User: What surface of the target does this binder cover? The target is a helix-turn-helix domain-containing protein from Bacillales, possibly just one domain of it, and the binder is a 76-residue minibinder.

Target: MIQEEQEDITAKNLIRQVMAMDLNYMIGVNDASLICGLSPGYIKNLCAEGKIPAKKIGKTWIIDKRYIEKKG

Starting binder: SMKATVLFLVKFLGSPEFQAIYQAVKREPEKGEKYAKRGAALLRREAGKHPRVFSPAKIEELARGLEEVLQDIANQ

Predicted starting complex, target first:
Amino acid sequence: MIQEEQEDITAKNLIRQVMAMDLNYMIGVNDASLICGLSPGYIKNLCAEGKIPAKKIGKTWIIDKRYIEKKG
Amino acid sequence: SMKATVLFLVKFLGSPEFQAIYQAVKREPEKGEKYAKRGAALLRREAGKHPRVFSPAKIEELARGLEEVLQDIANQ
């Protein structure tokens, strides 16, 4: 079975990456979807395209909610 | 999964309970080992609430990693 080799992220390094963020404003894609009404998949595309400020930790997008426009 | 781990860490490391420990490490680095163990214990307790997400082995991996990070901060 061929497995894609991925960059190892130790628990220590992962924790450091997360701690470096301004955690008061950081949310995942599902929470961002609840705020702005856009689907999670669409939001992932916006993150990947650089259209909203986000950081990718591993394969997970973490979004600064200050840049999420509430629609409703 | 990695997604669940990252989202847990964002919420946990941003929590008032953990932030108090983190500030204590920075304020009293000579007691850093004590606070690092306290932070690891808090993580074990919080991650243990999600047994469908975190195996015992994963919880220990995260707790030991956090203890090391806090000890490194204390030793700066």

Reply: It covers a largely hydrophobic surface: target A11, L14, I15, V18 and M19 on a helix, M26 in a loop, and I57, T60 and I62 in strands. The same helix carries the positively charged K12 and R16. Binder helix 1 spans the hydrophobic patch, helix 2 meets target M19, and helix 4 runs past target K12, I15 and R16. The complexes are computed models, and every outcome is a prediction from them rather than a measurement.

Each binder mutant is built on and compared with the reference, the best design so far, initially the starting binder.

User: What does V6Y+L66I do?

Reply: It comes out far behind in the prediction. Binder V6 in helix 1 rests against target I57, T60 and I62, and binder L66 in helix 4 against target I15. The mutant cannot be placed reliably. Tyrosine may crowd the strands, but neither mutation is tested alone.

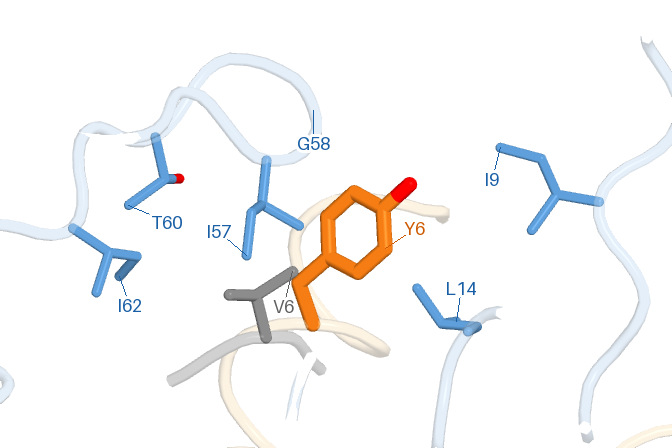
V6Y beside target I57, T60 and I62, with the old side chain gray, the new one orange and target residues blue. In every panel, a dashed line is a polar contact in that particular model; the discussion ignores those that don't recur across predictions.

User: And L7Q+G65F+V69T?

Reply: The predicted effect is strongly negative, with no dependable binding mode. Binder L7 grazes target G28 and I62. On binder helix 4, G65 skims target A11, K12 and I15, while V69 sits against target K12, I15 and R16. Phenylalanine may not fit between the helices, and threonine makes a packing position more polar.

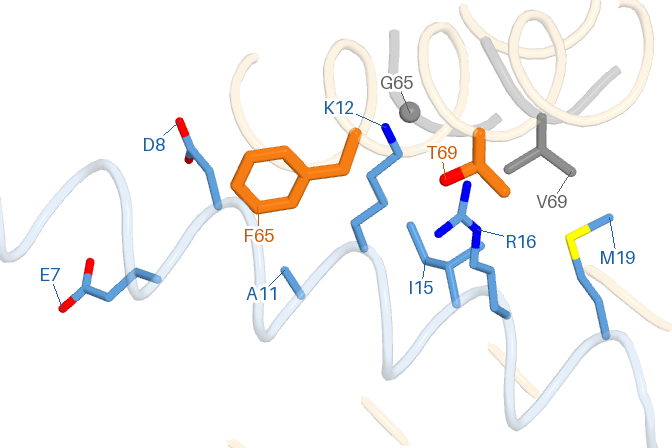
V69T and G65F near target A11, K12, I15 and R16.

User: How does V6D+F18L+D72Q fare?

Reply: It is predicted to destabilize the complex greatly, and its contacts are uncertain. Aspartate brings charge to binder V6's hydrophobic site, leucine replaces a helix 2 ring lying on target M19, and glutamine removes the charge behind binder D72's salt bridges to target K12 and R16. Any could contribute.

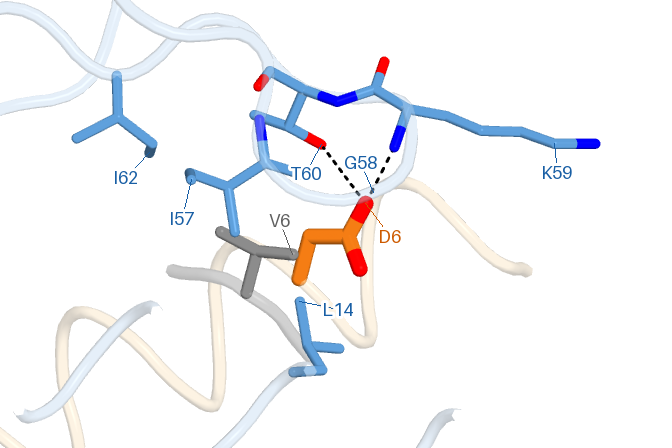
V6D beside target I57, T60 and I62.

User: What about V6N+Y22F?

Reply: The modelled interface deteriorates sharply. Binder N6 hydrogen-bonds to target T60 and the I57 backbone but gives up valine's packing against I57 and I62. Binder F22 keeps tyrosine's contact with target M19, while binder L9 loses target V18. The new hydrogen bonds apparently fail to repay the lost hydrophobic contact.

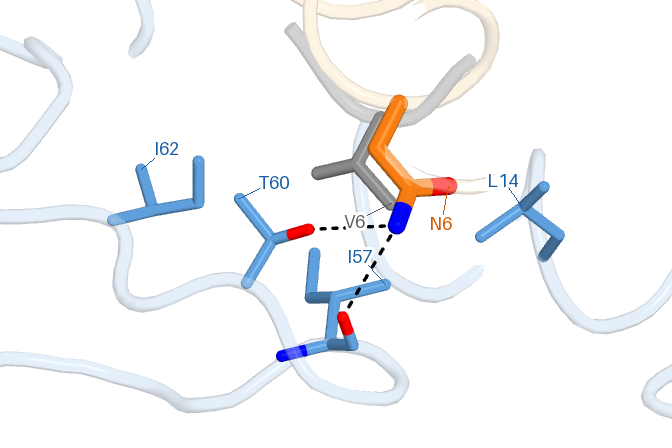
V6N among target L14, I57, T60 and I62.

User: What happens with K3E+G14Q+Y22T?

Reply: It falls behind in the prediction. In binder helix 1, light touches become firmer: E3 settles against target T60, and Q14 against target L23, with a hydrogen bond to its backbone. Binder M2 and V10 gain target L14 and L23, respectively. However, the shorter T22 hardly reaches target M19, and binder V6 loses target I57, which may outweigh those gains.

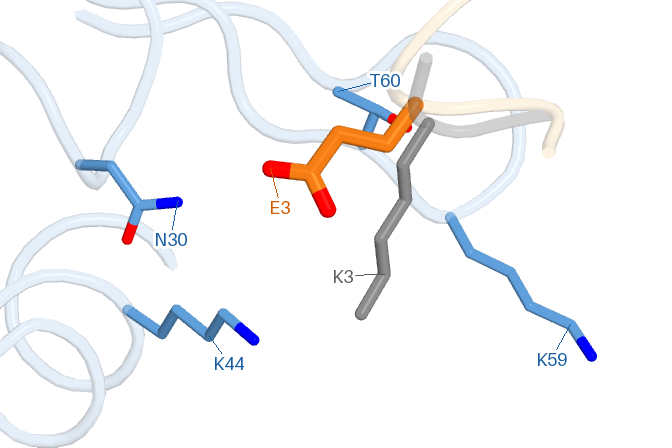
K3E with target N30, K44, K59 and T60.

User: And T5W+L13V+F18D?

Reply: The predicted effect is heavily negative, and no reliable placement emerges. Binder L13 and F18 both cover target M19, with L13 also on target V18, so shortening one and charging the other probably weakens that cover. Tryptophan also adds bulk where binder T5 just brushes target L14.

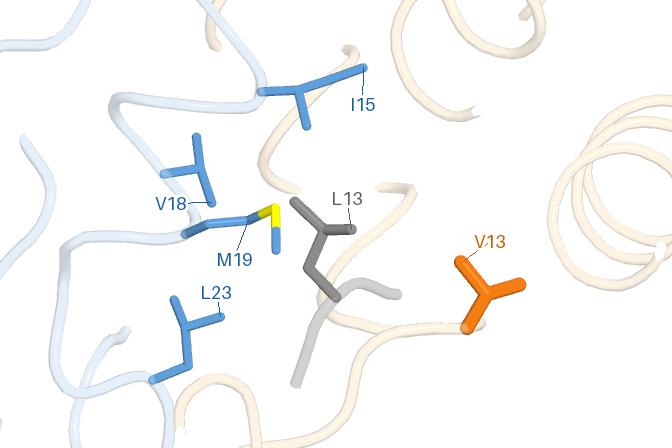
L13V laid onto the reference pose, near target V18 and M19.

User: How about L9V+E68D+I73M?

Reply: The prediction is essentially level, so the reference stays. Binder V9 retains leucine's contacts with target L14, I15 and V18, and binder D68 still meets target K12. Binder M73 loses a faint touch on target M19. Binder V6, V10 and V69 gain target L14, V18 and M19, respectively, without net benefit.

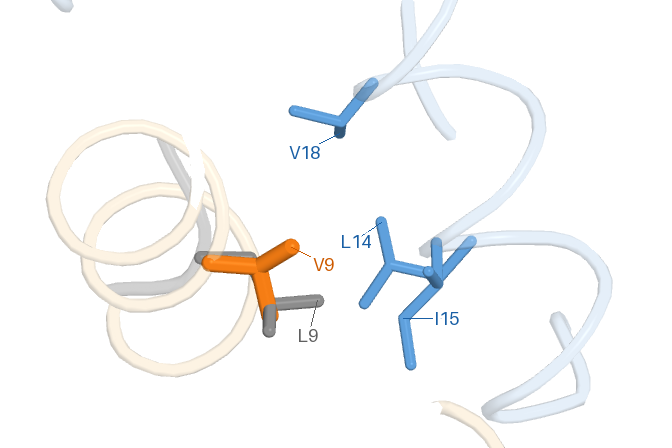
L9V against target L14, I15 and V18.

User: What does K3L+G65L+E68Y give?

Reply: It lands far behind in the prediction, with no trustworthy pose. In the reference, binder K3 grazes target T60 and binder E68 leans on target K12. Tyrosine removes a negative charge beside that lysine, and leucine at binder position 65 may wedge the helices apart.

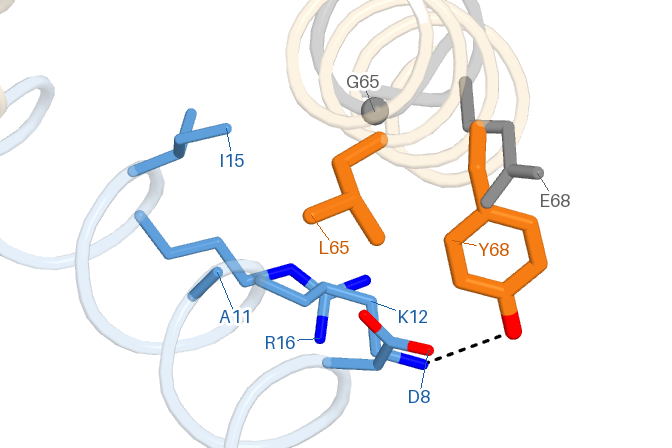
G65L and E68Y facing target A11, K12, I15 and R16.

User: And L7G+G65S+I73L?

Reply: The modelled interface deteriorates badly. Binder S65 meets target A11 and K12 more fully than glycine, but G7 and L73 hold no lasting contact. Binder V6 trades target I57 for L14, and binder L9 loses target V18. Binder K11 gains a salt bridge to target D31, and binder V69 reaches target M19. These mixed shifts hardly explain the drop; glycine may loosen helix 1.

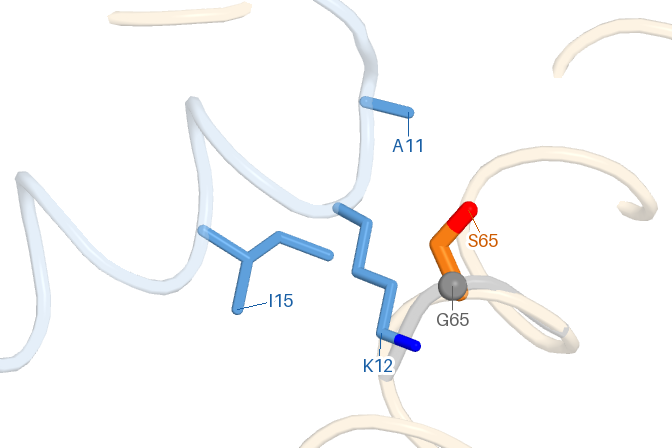
G65S beside target A11, K12 and I15.

User: What is the result for L13Y+F18I+V69F?

Reply: It is predicted to destabilize the complex severely, leaving the pose unresolved. Binder L13, F18 and V69 normally enclose the target helix from K12 to M19. Two added rings and a reshaped F18 site may spoil that fit.

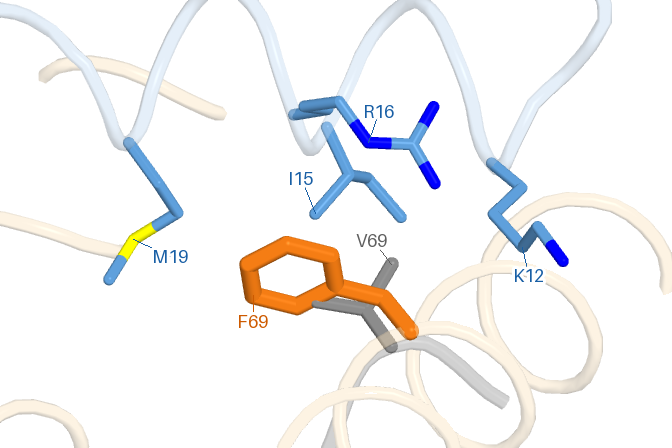
V69F with target K12, I15, R16 and M19.

User: And for M2A+V10F+L13Y?

Reply: The predicted effect is strongly negative, without a credible docked arrangement. Binder M2 only brushes target L14 and T60, whereas binder V10 sits on target M26 and I62, and binder L13 on target V18 and M19. Rigid rings on successive helical turns may be hard to accommodate.

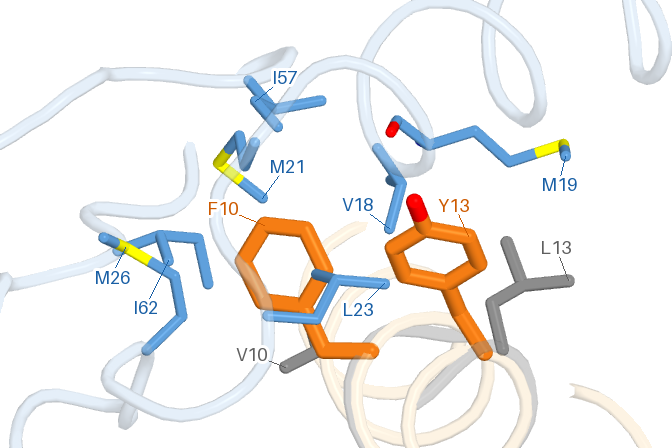
V10F and L13Y laid onto the reference pose, near target V18, M19, M26 and I62.

User: How does L13F+L66N+D72E compare?

Reply: It comes out behind in the prediction. Binder F13 keeps target V18 and M19 and adds I15, and binder E72 preserves the salt bridges. Binder V6 gains target L14, while target M19 exchanges binder Y22 for V69 and L70. But polar N66 scarcely reaches target I15, and binder L9 loses it, so poorer packing around that isoleucine is a possible cause.

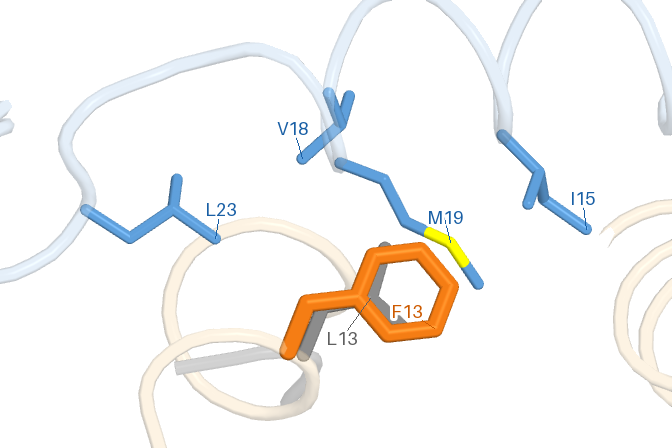
L13F beside target I15, V18, M19 and L23.

User: What about L13N+E68R?

Reply: It trails far behind in the prediction and cannot be positioned with confidence. Asparagine puts a polar amide where leucine covers target V18 and M19, and arginine reverses the charge next to target K12. Both lost hydrophobic contact and repulsion are plausible.

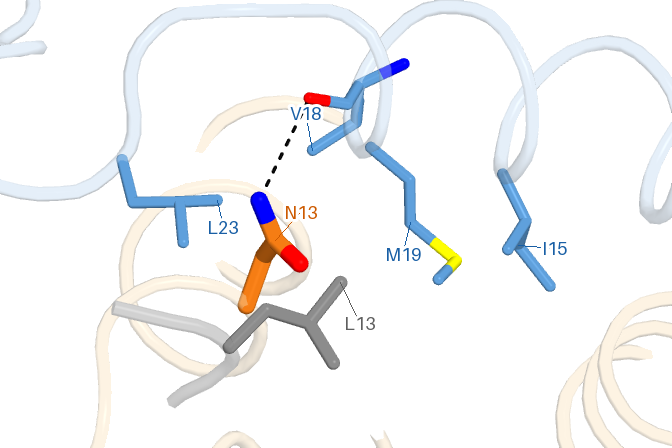
L13N near target I15, V18, M19 and L23.

User: And K3E+L9M+G65A?

Reply: The modelled interface improves, and this mutant becomes the reference. Binder A65 rests on target A11 and K12, which glycine only skims. Binder M9 holds target L14 and I15 but not V18, and binder E3, like lysine, just grazes target T60. Binder V6 gains target L14 and binder V10 gains target V18, although binder L13 loses target M19. Helix 1 may seat better, but no single mutation can take the credit.

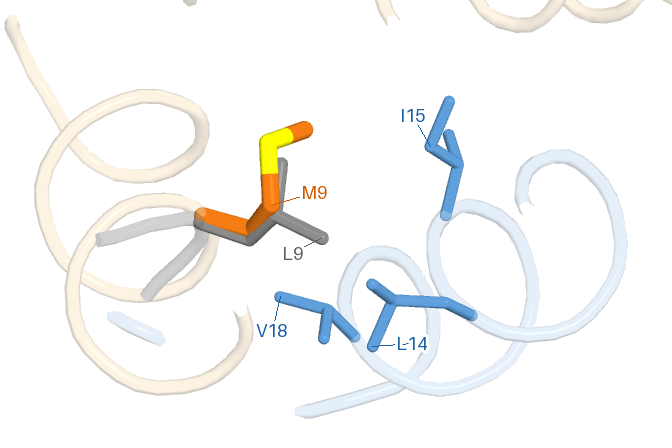
L9M against target L14, I15 and V18.

User: What does M2E+A65G do?

Reply: The predicted effect is positive, making this the reference, with E3 and M9 retained. Binder M2 has no stable contact, whereas E2 lies against the target loop at G58 and K59 and hydrogen-bonds to the K59 backbone and to T60. Binder E3 also closes onto target T60. Restoring glycine loosens contact with target A11 and K12, and binder E61 loses A11, so the new anchoring of helix 1 is the likelier benefit.

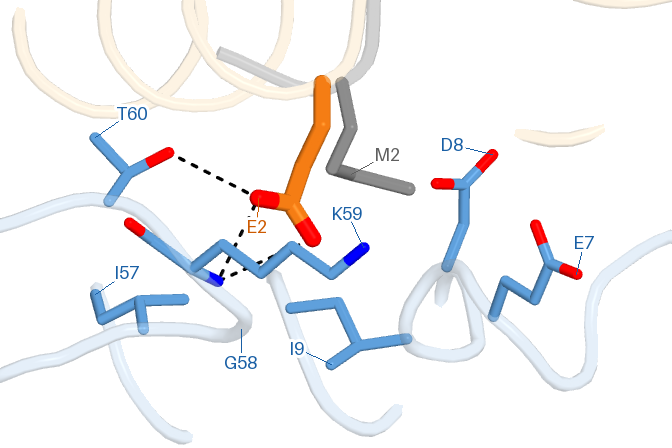
M2E beside target G58, K59 and T60.

User: How about E2M+V69E+D72E?

Reply: It is predicted to destabilize the complex. Binder M2 touches target I9 but forfeits glutamate's hydrogen bonds. Binder E69 keeps target I15 and forms a salt bridge with R16, yet leaves K12. Binder E72 retains its bridges, while binder E68 loses its packing and bridge with target K12. The added ion pair apparently cannot offset these losses.

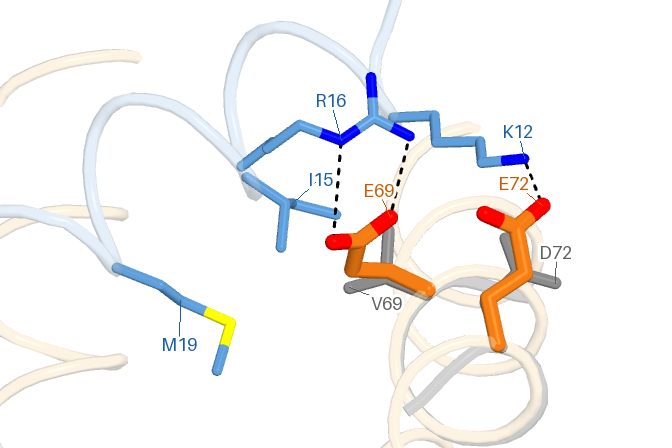
V69E and D72E facing target K12, I15, R16 and M19.

User: What happens with V10M+G14K+G32A?

Reply: It comes out ahead in the prediction and becomes the reference. Binder M10 keeps valine's contacts with target V18, M26 and I62 and extends to M21 and L23, suggesting that a long, flexible chain suits this pocket. Binder K14 lies against target L23, which glycine hardly reaches. Binder A32, in helix 3, has no regular target contact. Binder E2 adds a hydrogen bond to the target T60 backbone, and binder T5 and M9 gain target L14 and V18, respectively, while binder L13 and Y22 lose target I15 and M19.

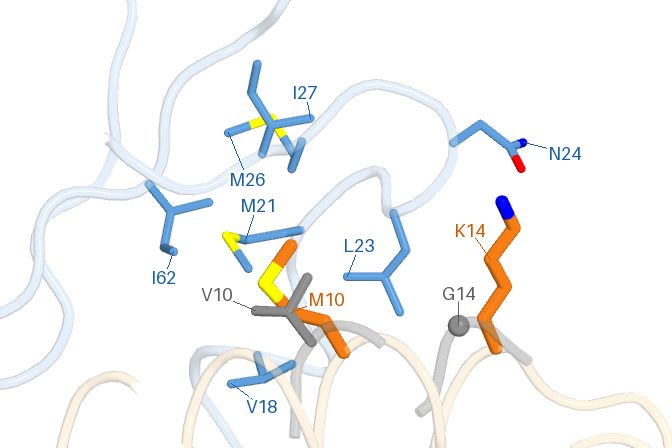
V10M and G14K with target V18, M21, L23, M26 and I62.

User: And E3L+G65R+D72E?

Reply: The predicted effect is sharply negative, with no settled pose. Leucine replaces the binder glutamate on target T60, and arginine puts bulk and positive charge where glycine skims target A11, K12 and I15. D72E keeps its salt bridges in other mutants, so G65R is the stronger suspect.

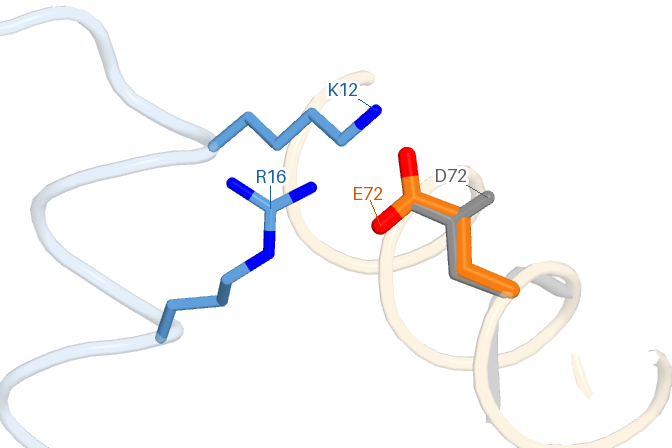
D72E laid onto the reference pose, beside target K12 and R16.

User: Which design is best overall?

Reply: The one carrying M2E+K3E+L9M+V10M+G14K+G32A. It comes out far ahead of the starting binder in the prediction, with a confidently modelled interface.

Final binder: SEEATVLFMMKFLKSPEFQAIYQAVKREPEKAEKYAKRGAALLRREAGKHPRVFSPAKIEELARGLEEVLQDIANQ

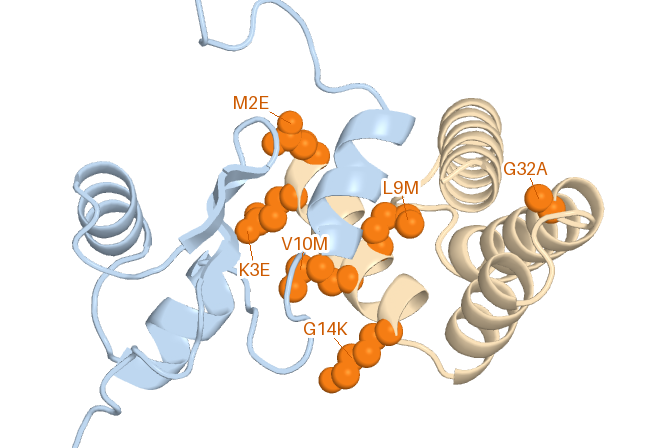
The whole final complex, with the target pale blue, the binder pale orange and side chains that differ from the start as orange spheres.

User: What does this target want from a binder?

Reply: The predictions favor a hydrophobic core with polar anchors at its edges, though mutations always come in groups, so individual preferences are inferred.

On binder helix 1, they favor compact V6 against target L14, I57, T60 and I62, flexible M9 on target L14, I15 and V18, and M10 reaching toward target M21, L23 and M26. Binder L13 and F18 cover the target helix around V18 and M19, while nonpolar binder L66 and V69 cover target I15.

At the edges, they favor binder E2 hydrogen-bonding to target K59 and T60, binder K14 lying on target L23, and acidic binder E68 and D72 pairing with target K12, with D72 also reaching R16.

Binder position 65 does best as glycine or alanine; mutants with serine or bulky residues there fall far behind. The predictions also disfavor mutants with polar or aromatic residues at binder positions 6 and 69, a ring at 10, replacements for L13 or F18, or positive charge facing target K12.